Interviewer: The target is a rubrerythrin diiron-binding domain-containing protein from Planctomycetota: MKYENFNDGEALKLAINIEEEGLEFYSTLAKNVKDTKVKEIFSKLASDEKDHLAHFQKAYHEITSSVTAAEVCEGYTVDLYLKHLIDTGIFTQKDEAKRLAKEVKTDIDALKIGIQAEKDSILYYSEAARNTRHTAGKAAFELLANEEKKHLKLLAEQIKVLKKTVK

The starting nanobody, numbered sequentially along its chain, is: EVQLVESGGGLVQPGGSLTLSCAASGSTFRDNSMAWYRQAPGKKRELVAGINFVGRTKYADSVKGRFTISRDNAKNSVYLQMNSLRAEDTAVYYCAVKEGLADDPTHWGQGTLVTVSS

Co-folded model of the target and the binder:
Amino acid sequence: MKYENFNDGEALKLAINIEEEGLEFYSTLAKNVKDTKVKEIFSKLASDEKDHLAHFQKAYHEITSSVTAAEVCEGYTVDLYLKHLIDTGIFTQKDEAKRLAKEVKTDIDALKIGIQAEKDSILYYSEAARNTRHTAGKAAFELLANEEKKHLKLLAEQIKVLKKTVK
Amino acid sequence: EVQLVESGGGLVQPGGSLTLSCAASGSTFRDNSMAWYRQAPGKKRELVAGINFVGRTKYADSVKGRFTISRDNAKNSVYLQMNSLRAEDTAVYYCAVKEGLADDPTHWGQGTLVTVSS
Repeated sequence: MKYENFNDGEALKLAINIEEEGLEFYSTLAKNVKDTKVKEIFSKLASDEKDHLAHFQKAYHEITSSVTAAEVCEGYTVDLYLKHLIDTGIFTQKDEAKRLAKEVKTDIDALKIGIQAEKDSILYYSEAARNTRHTAGKAAFELLANEEKKHLKLLAEQIKVLKKTVK
Repeated sequence: EVQLVESGGGLVQPGGSLTLSCAASGSTFRDNSMAWYRQAPGKKRELVAGINFVGRTKYADSVKGRFTISRDNAKNSVYLQMNSLRAEDTAVYYCAVKEGLADDPTHWGQGTLVTVSS
């Protein structure tokens, strides 16, 4: 990713691509996991990622239609924290989500990878909300950061349920 | 109603190159995801390459490094550059559009035949 040209539009483009990776990731996990409840959770997360994509797409179109190209292209400094957050994310590294989804062996491991992916998204969307200037973009990042926190709770609770299984 | 017209198919020797084009009409092209699919005789139609409305691309493993998808929003067109063609690339190639957030393509072209044969 080139950070010299990072602006509100580029932040939303990245978010759109994160949500597409998430949709594919959770759809793949829903097909591959064995526990019926875990399958239902990943199916719900896939459906939610599709809704999240719609929110970011709407925000992107509002920004690109309501401001001049110069305002959308006005860059801002990407600090070292944000840079590394993007470089290490499961949904922002090329092919990483696809690789992990194929290699998962257990339902608990699938849930753990999901938790890491949600943490990455929460951190990025929270940081993007701080940096985004246009109100439509900022609102979308704030809303979706909170939605991803709900996903984290669902995944963590299901791990607890599976670990309590007598065997 | 969205209409998609493919062109550029034909007969080519192994190792050769071909560029497929798809012109879209009747839609807000720049807001849609576009893709190329192919169907060989007796096989299921499979995704070859996709490009979303902000330019992110995806490729089937079998074509990575050989095929390149691109789009030109000013011309409402999507392209597939196919290099290093192999006999197994022989298929009917279809342009597809995914309007909105549909799970599958919502509209298809008629297809263009690519034959790779010596």

Designer: Every structure, gain, loss and unchanged result here is a computed estimate, not a measurement.

Interviewer: What happens in the first round, with K58→N + G100→F in the binder?

Designer: It comes out behind in the prediction. The binder's K58, in CDR2, forms a salt bridge with target E24 that neutral asparagine cannot keep, while phenylalanine adds bulk at a CDR3 glycine with no lasting contact. The variant has no reliable pose, so the cause is unclear. The starting design remains the template, the best so far.

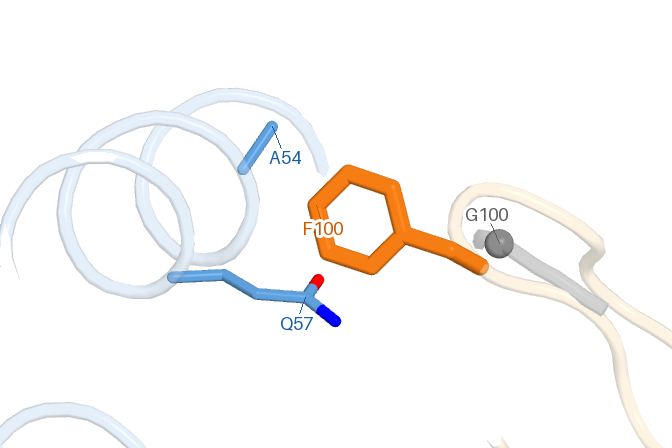
G100→F is overlaid on the earlier pose near target A54 and Q57, with the old residue gray, the new orange and the target's residues blue. Here and below, any dashes link polar atoms that lie close in one sampled model; the text follows the consensus of the predictions, so the two can differ.

Interviewer: What about D31→T + R56→H?

Designer: A predicted loss. In the template, CDR1's D31 rests against target H61, and CDR2's R56 lies along target N17 and pairs with target E21. Shorter, mostly neutral histidine may replace that pairing poorly, but the new contacts are uncertain.

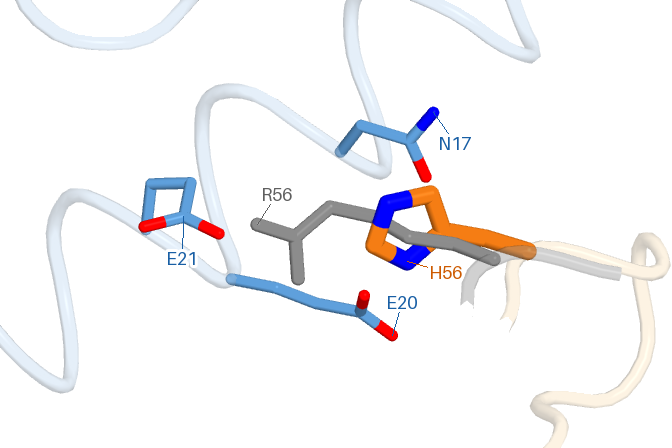
R56→H is shown beside target N17, E20 and E21.

Interviewer: And D31→E + L101→K?

Designer: The modelled interface deteriorates. The binder's L101, in CDR3, sits against target K50, L53 and A54. A lysine there might be repelled by that K50, though the variant cannot be placed reliably and the longer acid at binder position 31 may also matter.

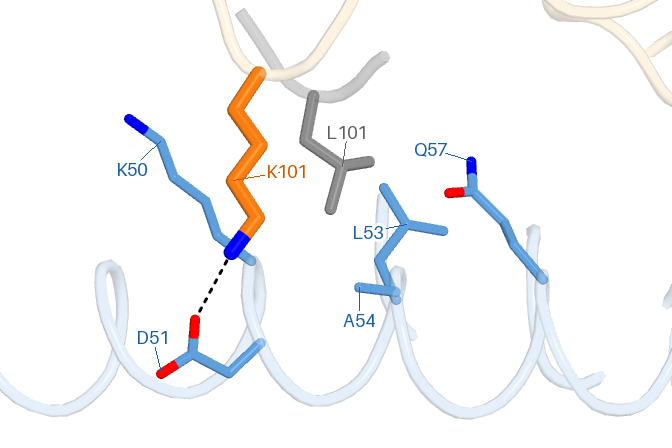
L101→K appears with target K50, D51, L53, A54 and Q57.

Interviewer: How does N52→H + R56→Y + L101→S fare?

Designer: It falls behind in the prediction. The binder's N52, in CDR2, hydrogen-bonds to target N17 and E20. These replacements put those bonds, the R56 salt bridge and the leucine's nonpolar contacts at risk together, and no dependable pose shows which matters.

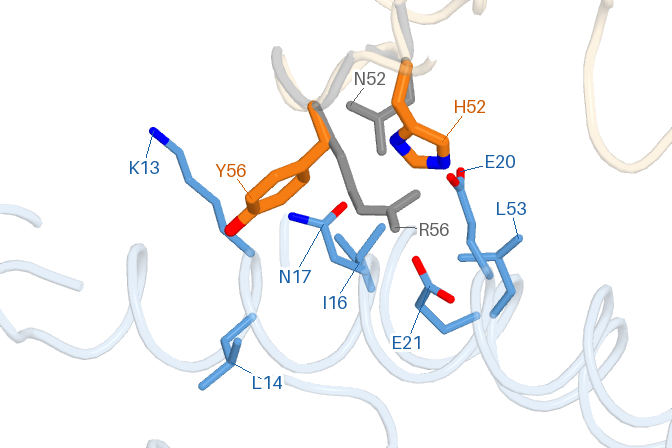
R56→Y and N52→H are overlaid on the earlier pose near target N17, E20 and E21.

Interviewer: What does G100→Y + A102→Y do in CDR3?

Designer: The modelled interface improves, and this becomes the template. Neither small residue holds a contact, whereas Y100 lies against target K50 and L53, and Y102 against target E24 and S27. The pose shifts: the binder's L101 leaves target K50 and L53 and makes a backbone hydrogen bond to target E20, while binder K58 gains a salt bridge to target E21. The rings probably help by covering more helical surface, though their shares cannot be separated.

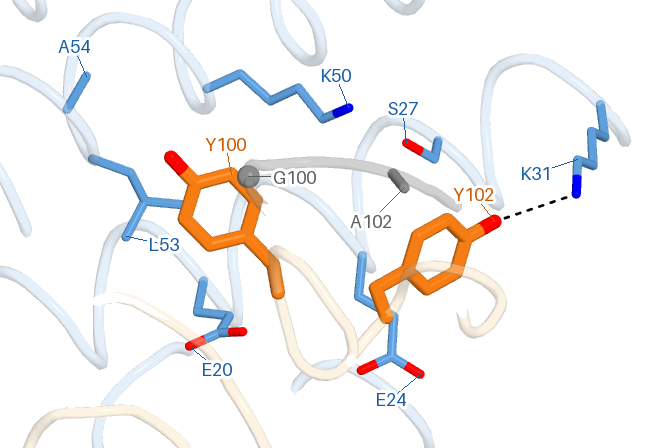
G100→Y and A102→Y are shown near target E24, S27, K50 and L53, with the old binder overlaid on the new pose.

Interviewer: Where does F53→W + R56→E, both in CDR2, land?

Designer: Far behind in the prediction. The template's F53 nestles among target I16, Q57, Y60 and H61, where tryptophan may be too large. Glutamate at binder position 56 would face target E21, turning attraction into repulsion. Both explanations are inferences, since the variant finds no convincing pose.

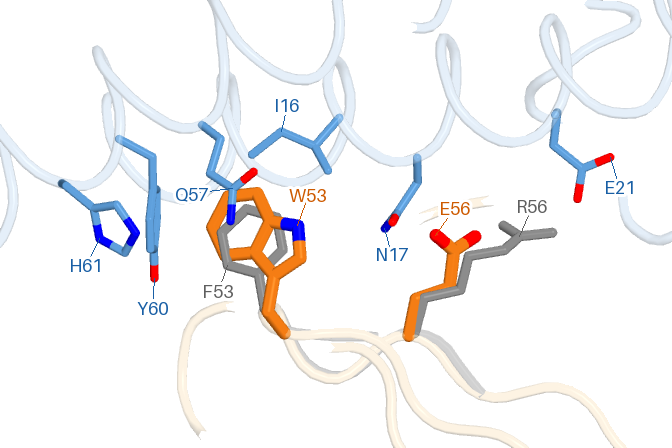
F53→W and R56→E are overlaid on the earlier pose near target I16, E21, Q57 and Y60.

Interviewer: What comes of D31→H + K58→H + L101→R?

Designer: A large predicted loss. In the template, D31 hydrogen-bonds to target Q57 and H61, K58 pairs with target E21 and E24, and L101 meets target E20. The histidines could weaken the polar links, and arginine may fit poorly despite the nearby acid, but the new arrangement is unresolved.

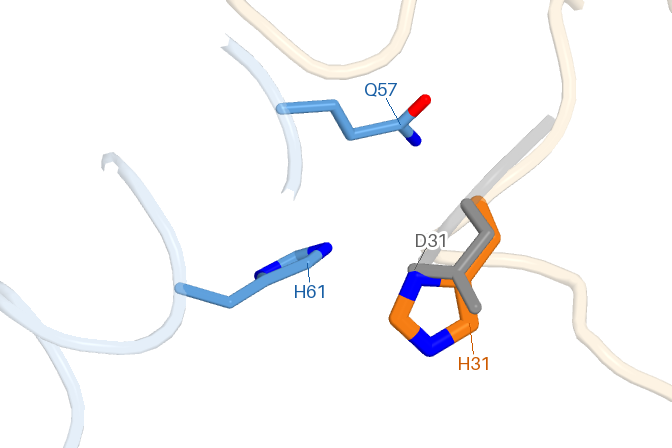
D31→H is overlaid on the earlier pose beside target Q57 and H61.

Interviewer: And V54→F + Y100→F + L101→Y?

Designer: The modelled interface deteriorates sharply. The binder's V54, in CDR2, fits against target K13, I16 and Y60. Rings there and at binder position 101 may crowd the interface, while Y100 loses its hydroxyl. Without a trustworthy pose, no single replacement takes the blame.

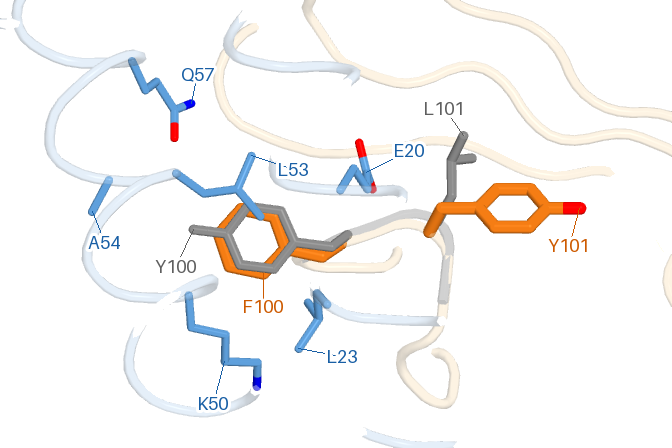
Y100→F and L101→Y are overlaid on the earlier pose near target E20, L23, K50 and L53.

Interviewer: How about T28→N + R56→K?

Designer: A predicted gain, so both enter the template. Lysine keeps the salt bridge to target E21 and the contact with N17, and also reaches target E20. The binder's D31 settles against target H61. Position 28, in CDR1, has no persistent contact before or after, so the contacts explain no role for it.

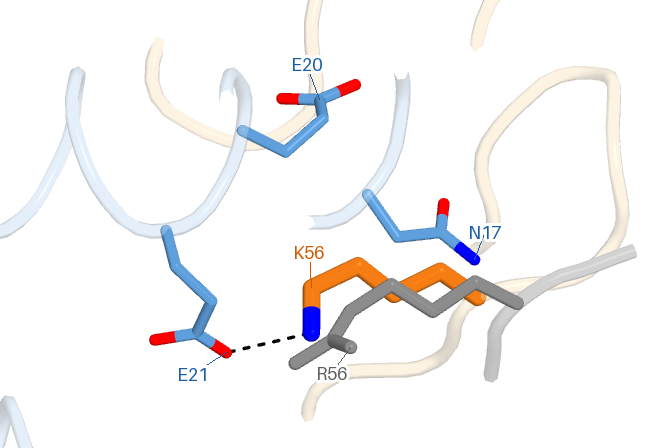
R56→K is shown with target N17, E20 and E21.

Interviewer: What follows from K56→R + E99→K?

Designer: It comes out ahead in the prediction and is carried forward. The restored arginine still pairs with target E21, while K99, in CDR3, grazes target Q57, where the glutamate has no stable contact. Binder D31 and F53 lose packing against target H61 and Y60 respectively, but framework K64 is no longer near the like charge of target K98. Added positive charge may suit this acidic patch, though the contacts give no clear explanation.

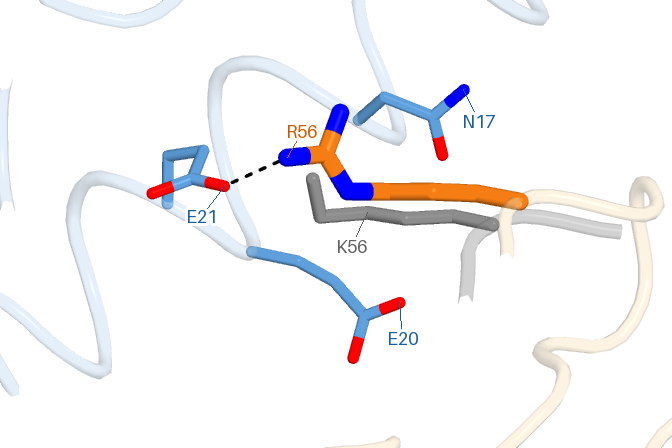
K56→R is shown with target N17, E20 and E21.

Interviewer: What does S33→R + F53→M bring?

Designer: The prediction is about level, so the template stays. Unlike serine, R33 in CDR1 reaches the target, forming a salt bridge with E20 and a hydrogen bond with Q57. Methionine keeps the contacts with target I16 and Q57 and adds H61. However, binder K58 loses both salt bridges and D31 its backbone bond to target Q57, which may cancel the benefit.

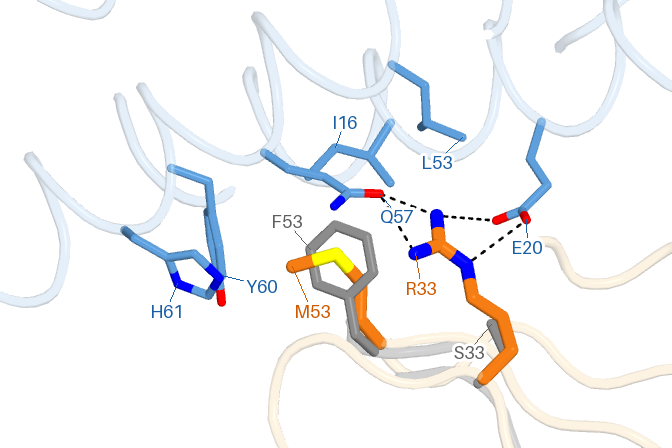
F53→M and S33→R appear among target I16, E20, Q57 and H61.

Interviewer: And F53→S + R56→Q?

Designer: That pair comes out far behind in the prediction. Serine hydrogen-bonds to target Q57 but gives up target I16, and glutamine keeps target N17 but loses E21. Binder K58 and D61 each lose a salt bridge too. New hydrogen bonding apparently cannot repay the lost nonpolar contact and charge pairing.

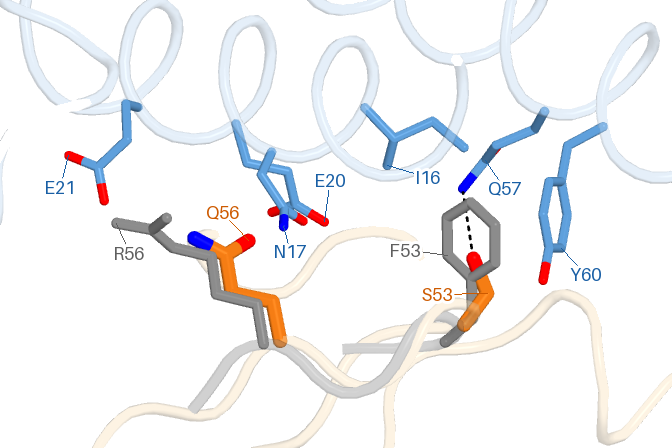
R56→Q and F53→S appear near target I16, N17, E21 and Q57.

Interviewer: How does S33→R + F53→M + D103→S turn out?

Designer: The modelled interface improves, and all three join the template. R33 again engages target E20 and Q57, M53 covers target I16 and Q57, and binder K58 again loses its salt bridges. In CDR3, serine gives up D103's salt bridge to target K50, while Y102 gains a hydrogen bond to target E21. Only D103→S separates this from the level round, so it makes the difference in this background, perhaps by letting the loop settle differently.

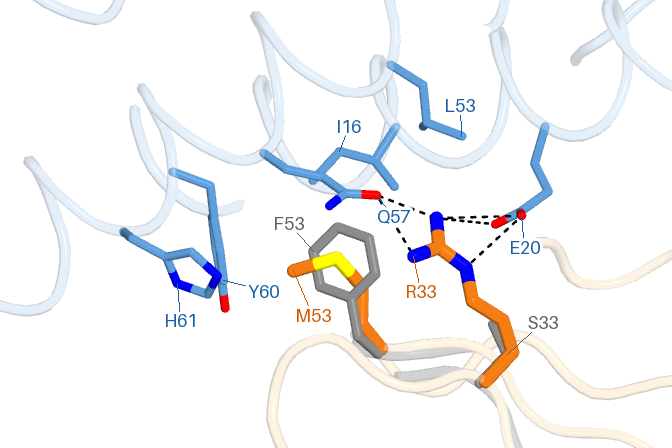
F53→M and S33→R are shown near target I16, E20, L53 and Q57.

Interviewer: What about M53→L + Y100→F?

Designer: The result is a predicted loss. Leucine keeps target Q57 but misses I16, possibly because its branched chain has less reach than methionine. Phenylalanine retains the tyrosine's contacts with target L23, K50 and L53. That points toward the leucine, although the missing hydroxyl could contribute.

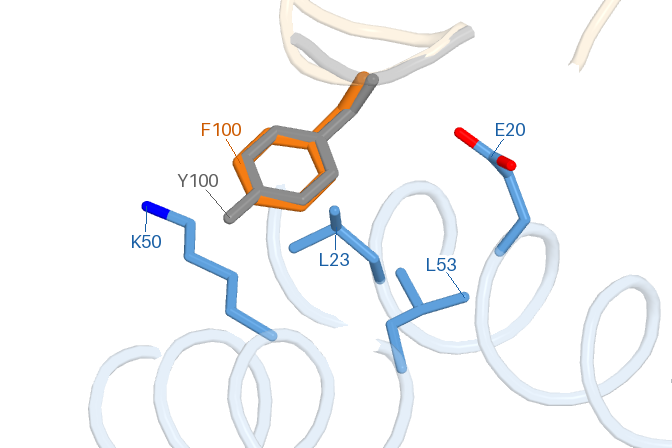
Y100→F is shown with target E20, L23, K50 and L53.

Interviewer: And Y100→L + L101→T?

Designer: The modelled interface deteriorates greatly. The template's Y100 spans target L23, K50 and L53, and its L101 lies against target E20 with a backbone hydrogen bond. Smaller side chains may leave that surface poorly covered, but the variant's placement is too uncertain to tell.

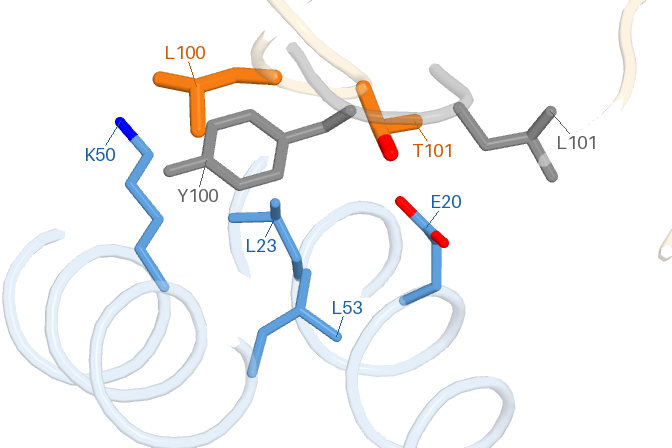
Y100→L and L101→T are overlaid on the earlier pose near target E20, L23, K50 and L53.

Interviewer: What happens with R33→S + M53→F + K58→N?

Designer: The predicted loss is large. Serine only brushes target E20, losing arginine's salt bridge there and its hydrogen bond to target Q57, and binder L101 loses its packing against that glutamate. Phenylalanine adds contact with target Y60, while neither residue at binder position 58 engages the target consistently. Losing R33 is a plausible cause, but it is not isolated.

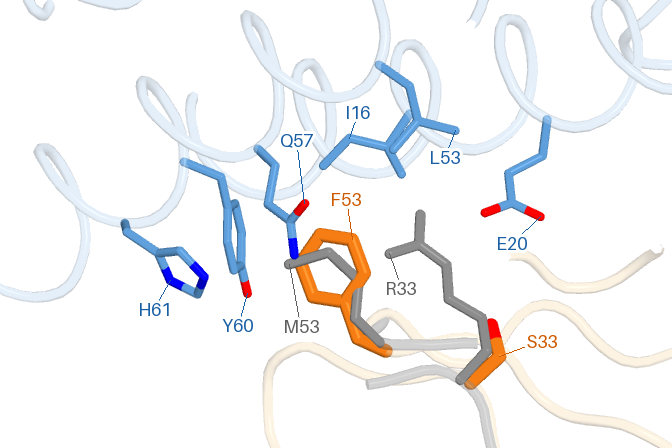
M53→F and R33→S appear near target I16, E20, Q57 and Y60.

Interviewer: How does R30→M + R56→Y fare?

Designer: It comes out ahead in the prediction and becomes the template. Tyrosine lies along target N17 and E21 as arginine does, with a hydrogen bond to E21 replacing the salt bridge. In CDR1, R30 rests on target H61, which methionine only skims. The credit cannot be divided, but binder position 56 evidently needs no positive charge here, even though the same tyrosine is part of an earlier losing combination.

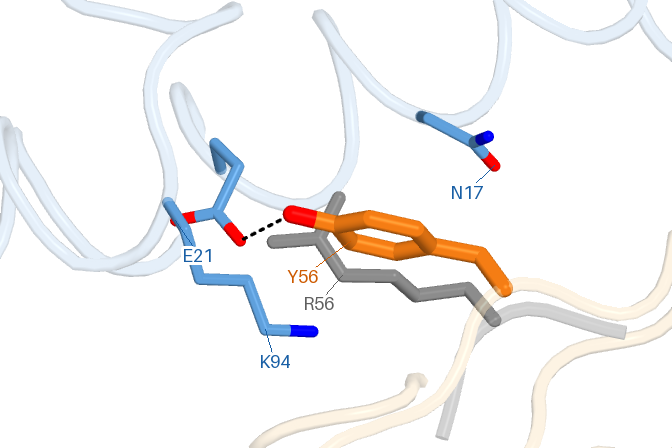
R56→Y is shown with target N17, E21 and K94.

Interviewer: Which design is best overall?

Designer: That latest template, which is far ahead of the start in the prediction. It carries T28→N + R30→M + S33→R + F53→M + R56→Y + E99→K + G100→Y + A102→Y + D103→S, and its modelled interface is a confident one.

Its sequence is: EVQLVESGGGLVQPGGSLTLSCAASGSNFMDNRMAWYRQAPGKKRELVAGINMVGYTKYADSVKGRFTISRDNAKNSVYLQMNSLRAEDTAVYYCAVKKYLYSDPTHWGQGTLVTVSS

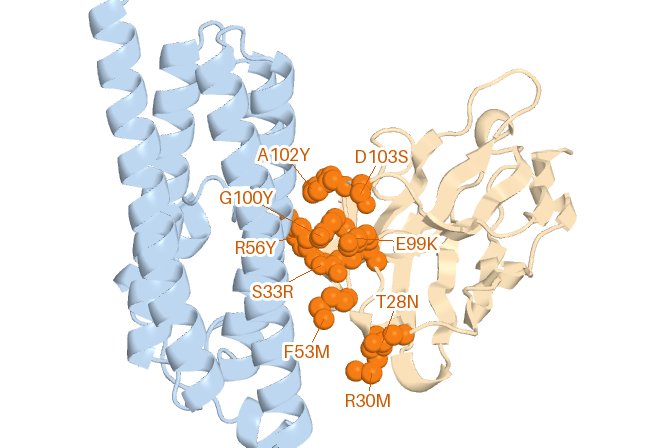
The final complex shows the target in pale blue and the binder in pale orange, with side chains that differ from the start as orange spheres.

Interviewer: So what does this target want from a binder?

Designer: The predictions favor polar partners for the target's helical N17, E20 and E21, with packing on either side. On the binder, that means arginine at 33 for target E20 and Q57, asparagine at 52 for target N17 and E20, and a long hydrogen-bond donor at 56 for target E21, whether tyrosine, arginine or lysine.

In CDR2, they favor methionine or phenylalanine at 53, reaching target I16, beside a compact valine at 54. In CDR3, they favor Y100 against target L23, K50 and L53, L101 with its backbone bonded to target E20, and Y102 across target E20, E21 and E24. Around the edge, binder D31 bonds to target H61, the backbone of binder T57 to target K94, and framework K64 pairs with target D95.

The predictions argue against an acid facing target E21, side chains at binder position 53 that miss target I16, and smaller residues at binder positions 100 and 101. Every round replacing L101 loses, though these warnings all come from combined replacements. Not every salt bridge needs preserving: the best modelled interface does without those of the binder's K58, R56 and D103.